Engineer: The target is a bacterial HTH merR-type domain-containing protein.

Target sequence: MDFTSFEAERTADAHSSRSGESAFFTIGDLAREFGVTLRALRFYEDKGLLAPRREGLTRLYSAAERDRLAIILKGKKLGFTLAEIKAMVALREGSAVPAGGLALTREKCAEQLALLEQQKVEIEEAIGELRQMVAAFAARPAA

Starting binder: MSLREPLAMLERVERRMRRIFRRRYRRARDAGEVEFWADDEAFRQYRRFMRRLRRMMRALRRMLQ

Analyst: Every structure and binding outcome here is a prediction, with no affinity measurement behind it.

Engineer: What happens with Leu3→Asn, Met17→Pro, Arg23→Pro and Glu35→Gln together in the binder?

Analyst: The predicted effect is negative, and the mutant cannot be placed reliably on the target. Originally, Leu3 rests against target Phe137, Arg23 and Glu35 only graze the target, and Met17 has no stable contact. Prolines probably disrupt the binder's first helix, though no mutation is isolated.

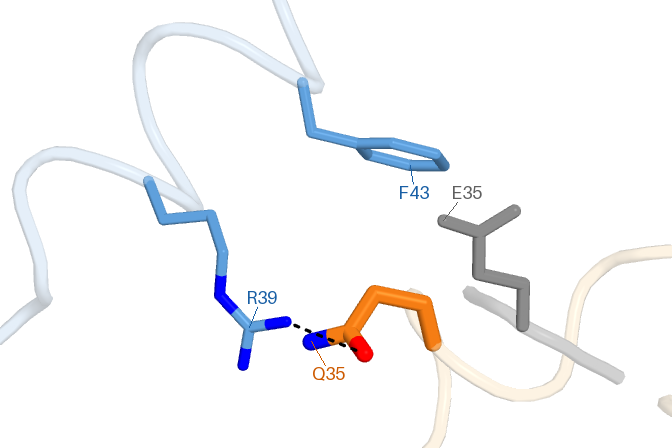
Binder Glu35→Gln, with the old side chain in gray, the new in orange and target Arg39 and Phe43 in blue. These views use one predicted model apiece and draw its polar contacts as dashes; only those that persist from model to model count as bonds in the text.

Engineer: And Met1→Gln alone?

Analyst: It is predicted to weaken binding. Met1, at the binder's tip, lies against target Ala136, while the glutamine mutant has no dependable binding position. A nonpolar contact may matter here.

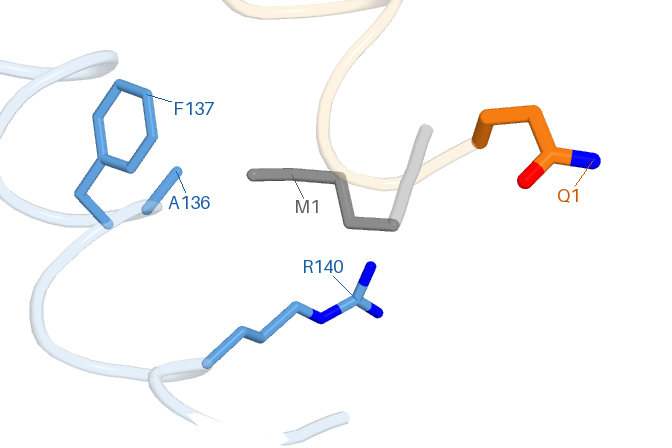
Met1→Gln near target Ala136, Phe137 and Arg140.

Engineer: How does Val13→Tyr fare?

Analyst: The modelled interface deteriorates. Val13, in the first helix, fits against target Ala126, Glu129 and Leu130. With tyrosine the docking becomes uncertain, perhaps because the ring is too large for that space.

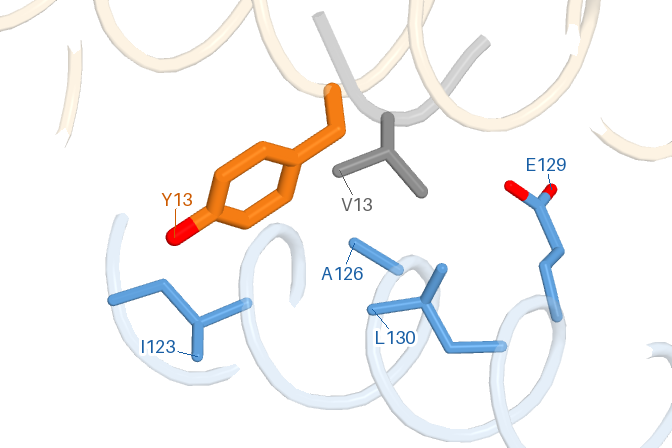
Val13→Tyr with target Ala126, Glu129 and Leu130.

Engineer: What about Met9→Ser?

Analyst: That is predicted to be harmless, though the baseline stays as it is. Met9 touches target Gln132 and Met133. Serine keeps only Met133, while binder Met1 picks up target Arg140. A long side chain seems unnecessary here.

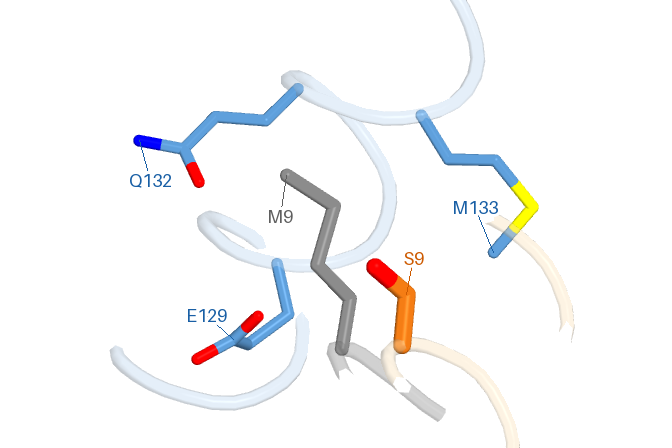
Met9→Ser beside target Gln132 and Met133.

Engineer: Suppose Arg16→Tyr, Arg19→Ser, Arg27→Met and Glu33→Lys come together.

Analyst: They are predicted to diminish binding, and no convincing complex emerges. In the baseline, Arg16 forms salt bridges with target Glu125 and Glu129, Arg19 with Glu122, and Arg27 with Glu84. Binder Glu33 hydrogen-bonds to the backbone of target Leu82. Removing so much polar pairing plausibly hurts, but the blame cannot be divided.

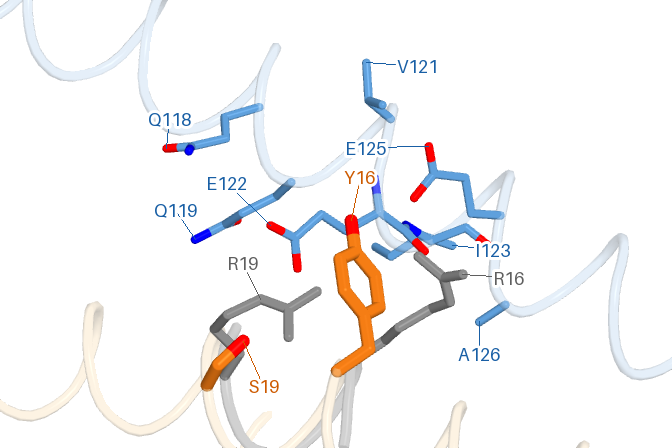
Arg16→Tyr and Arg19→Ser overlaid on the baseline pose, near target Glu122, Glu125 and Ala126.

Engineer: What does Leu3→Asp do?

Analyst: The predicted effect is neutral, so it is not adopted. Nonpolar contact with target Phe137 gives way to a salt bridge with target Arg140, and binder Pro6 loses target Met133. The gain and losses may cancel.

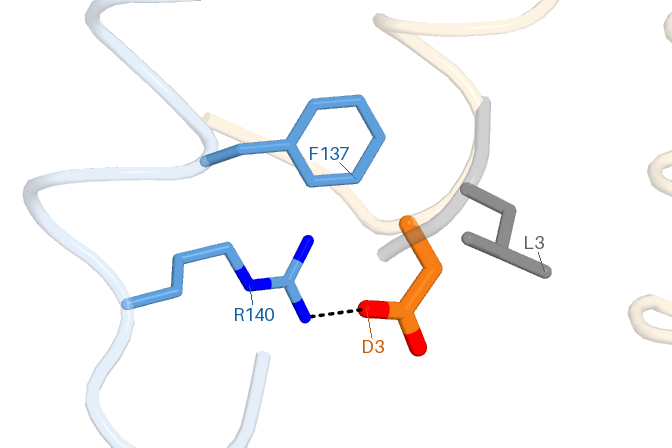
Leu3→Asp with target Phe137 and Arg140.

Engineer: And Val13→Ala, Arg16→Tyr, Arg24→Lys and Asp39→Thr?

Analyst: This set is predicted to be harmful, leaving the binder's placement unresolved. Arg24 and Asp39 have little or no target contact in this baseline. Shrinking Val13 and removing Arg16's charge are therefore likelier causes, although neither is tested separately here.

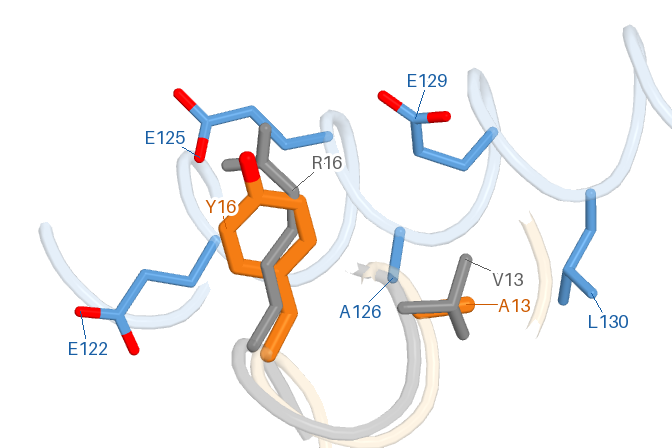
Arg16→Tyr and Val13→Ala facing target Glu125, Ala126, Glu129 and Leu130.

Engineer: What about Phe36→Ile, in the second helix?

Analyst: Predicted binding is about the same, and the baseline stands. Phe36 nestles against target Phe43, Tyr44 and Lys76, and its backbone hydrogen-bonds to that lysine. Isoleucine retains only Phe43. Binder Pro6 also loses target Met133, but a new hydrogen bond from binder Arg24 to target Gln119 may compensate.

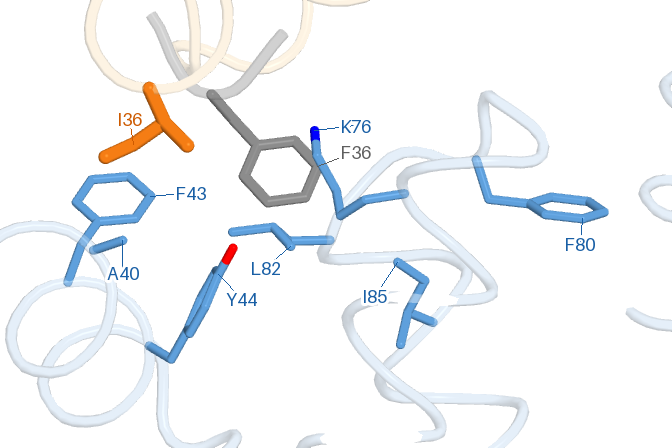
Phe36→Ile among target Phe43, Tyr44 and Lys76.

Engineer: How about Pro6→Met, Arg27→Lys, Glu33→Asp and Trp37→Phe?

Analyst: The modelled interface improves, and this mutant becomes the baseline. Met6 keeps proline's contacts with target Met133 and Phe137. Lys27 preserves the salt bridge to target Glu84 and hydrogen bonds to Gln112 and the Gly79 backbone, adding contact with Thr81. Asp33 holds target Thr81 and Leu82 as glutamate does. Phe37 reaches target Lys76 and Gly79, where tryptophan has no lasting contact, and binder Asp39 gains a salt bridge to Lys76. A more regular first helix or a closer fit could contribute, but the credit belongs to the set.

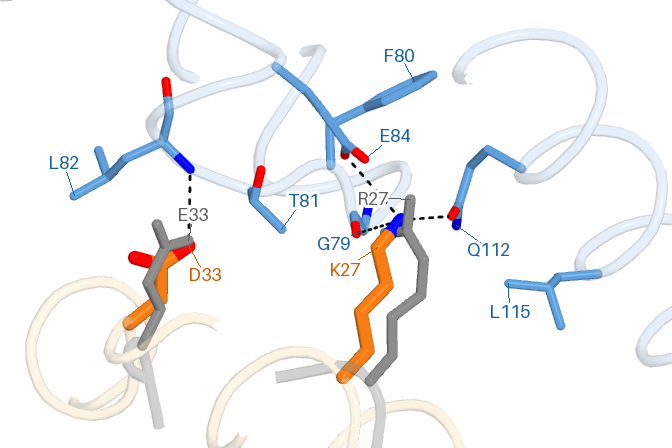
Arg27→Lys and Glu33→Asp with target Gly79, Thr81, Leu82, Glu84 and Gln112.

Engineer: From there, what does Arg16→Ile do?

Analyst: It is predicted to boost binding greatly, and it is carried forward. In this baseline Arg16 pairs with target Glu122 and Glu125 and lies along Glu125 and Ala126. Isoleucine gives up the salt bridges but sits against those same residues. Binder Arg23 now pairs with target Glu122 and touches Gln118. A compact nonpolar group probably suits the alanine and the glutamates' carbon stems, while Arg23 takes over some charge pairing.

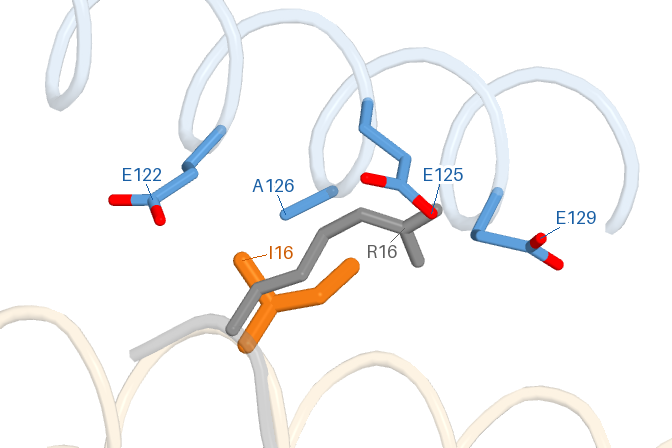
Arg16→Ile beside target Glu122, Glu125 and Ala126.

Engineer: What follows from Lys27→Glu, Asp33→Gln, Glu35→Ala and Phe36→Ala?

Analyst: The predicted effect is strongly negative, with no trustworthy bound arrangement. Glu27 would put a negative charge by target Glu84, and Gln33 may disturb the bond to the target's Leu82 backbone. The alanines remove side chains that cover target Phe43 and, in Phe36's case, Tyr44, Lys76, Leu82 and Ile85 too. Any of these could contribute.

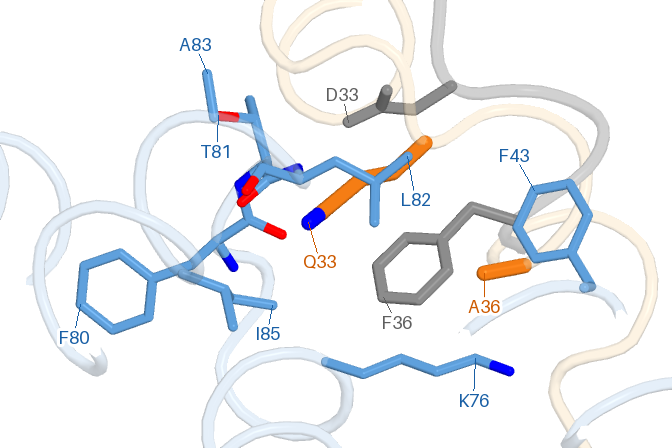
Phe36→Ala and Asp33→Gln superimposed on the baseline pose, near target Phe43, Thr81, Leu82 and Ile85.

Engineer: And Arg19→Phe?

Analyst: It is predicted to weaken binding. The ring still touches target Glu122 but cannot replace arginine's salt bridge, and binder Arg23 loses target Gln118. Charge appears more valuable here than at position 16, a helical turn away.

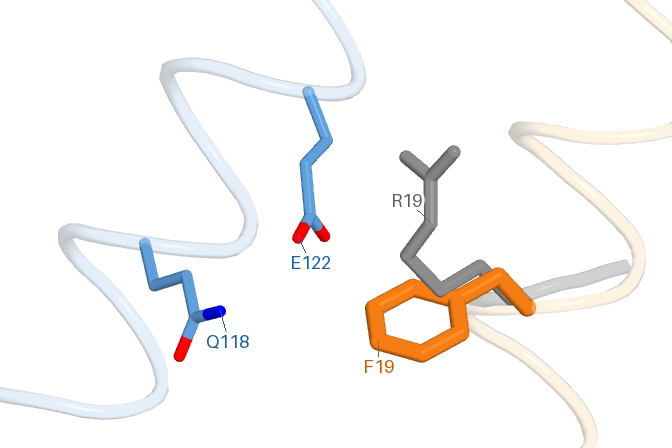
Arg19→Phe with target Gln118 and Glu122.

Engineer: What about Met17→Glu?

Analyst: That mutation is predicted to be harmful. Either residue merely brushes target Ala126, so the contacts do not explain it. Methionine may help the binder's own fold.

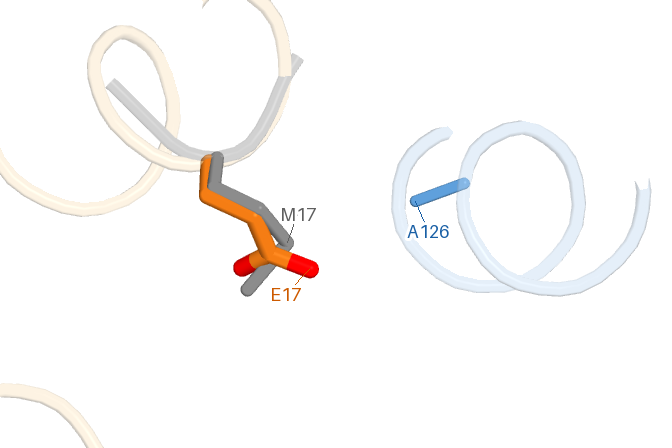
Met17→Glu near target Ala126.

Engineer: How does Phe43→Val fare, in the binder's third helix?

Analyst: It is predicted to strengthen binding and joins the baseline. Neither side chain has a consistent target contact. Elsewhere, binder Arg24 gains a hydrogen bond to target Gln119, and the backbone of binder Asp39 gains one to target Lys76, while binder Phe37 loses that lysine. The benefit is presumably indirect, perhaps through how the binder's helices settle together.

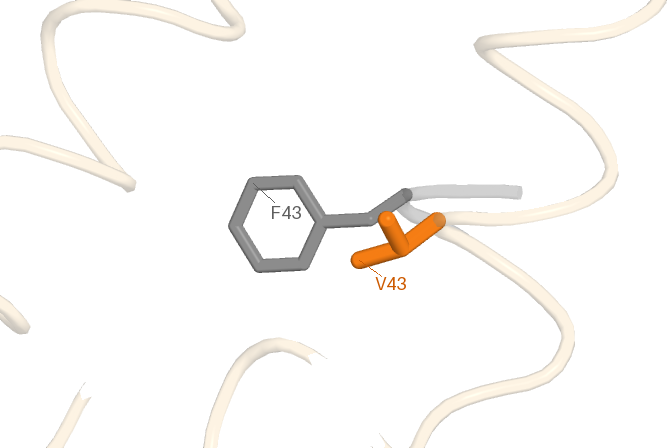
Binder Phe43→Val, with no target residue close enough to draw.

Engineer: And Asp39→Leu, in the loop before that helix?

Analyst: The modelled interface deteriorates sharply, and the binder's position becomes unreliable. Asp39 bonds to target Lys76 through its backbone, which leucine could in principle also do. Aspartate may therefore be supporting the loop's shape or offering a favorable charge near the lysine.

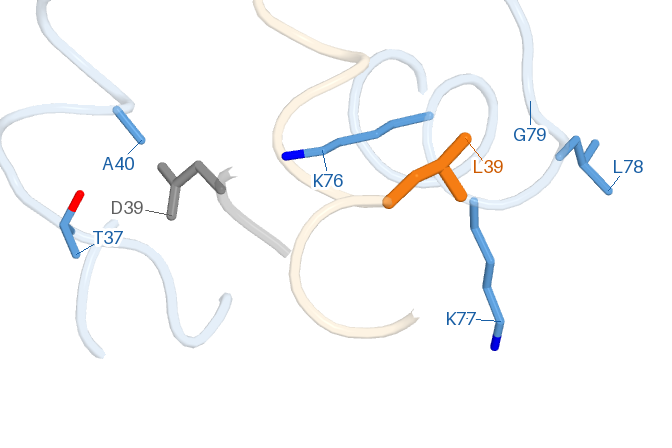
Asp39→Leu overlaid on the baseline pose, near target Thr37, Lys76 and Lys77.

Engineer: What about Arg12→Thr, Arg23→Ser, Arg24→Phe and Glu35→Tyr?

Analyst: They are predicted to diminish binding greatly. Thr12 loses the salt bridge to target Glu129, and Ser23 the one to Glu122. Phe24 leans on target Gln119 but lacks arginine's hydrogen bonds to it and to the Lys77 backbone. Tyr35 keeps contact with target Phe43. Binder Asp39 shifts from target Lys76 to Thr37, and binder Ile20 loses target Glu122. Lost polar pairing is a likely cause, though no mutation can be singled out.

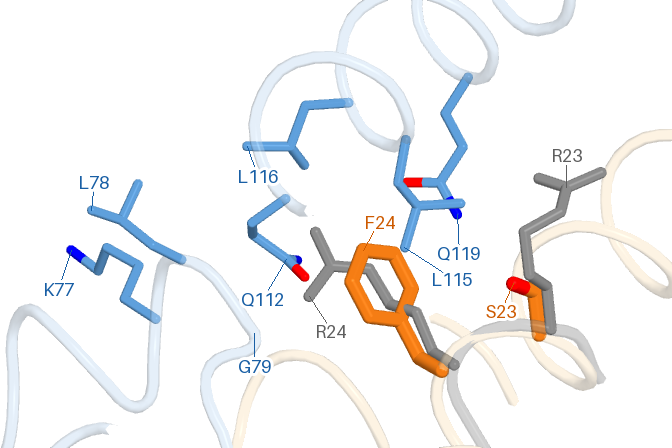
Arg24→Phe and Arg23→Ser with target Lys77, Leu115 and Gln119.

Engineer: Which design is best overall?

Analyst: The one carrying Pro6→Met, Arg16→Ile, Arg27→Lys, Glu33→Asp, Trp37→Phe and Phe43→Val. Its interface is confidently modelled, and it is predicted to bind far better than the starting binder.

Its sequence is: MSLREMLAMLERVERIMRRIFRRRYRKARDAGDVEFFADDEAVRQYRRFMRRLRRMMRALRRMLQ

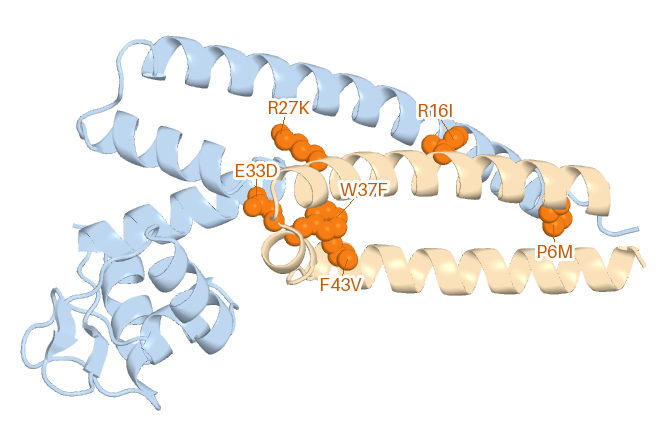
The whole final complex, with the target pale blue, the binder pale orange and side chains that differ from the start as orange spheres.

Engineer: What does this target want from a binder?

Analyst: The predictions favor a first helix that lays nonpolar side chains, including Met6, Leu10, Val13, Ile16 and Ile20, along the target helix from Gln119 to Phe137, with Met1 at the tip. Medium-sized branched residues appear to suit positions 13 and 16, around target Ala126.

Beside that strip, they favor positive charges: binder Arg12 for target Glu129, Arg19 and Arg23 for Glu122, and Lys27 for Glu84, with binder Arg24 supplying hydrogen bonds. Of these, only Arg19 is tested alone. Further along, binder Asp33 meets the backbone of target Leu82, a sizeable nonpolar residue at 36 covers target Phe43, and binder Asp39 sits by target Lys76. Away from the interface, valine is preferred to phenylalanine at binder position 43.

Binder positions 3 and 9 tolerate the polar replacements tried. The predictions argue against glutamine at 1, tyrosine at 13, glutamate at 17, phenylalanine at 19 and leucine at 39. Less directly, the combined mutants warn against mid-helix prolines and against stripping the positive charges that face the target's glutamates.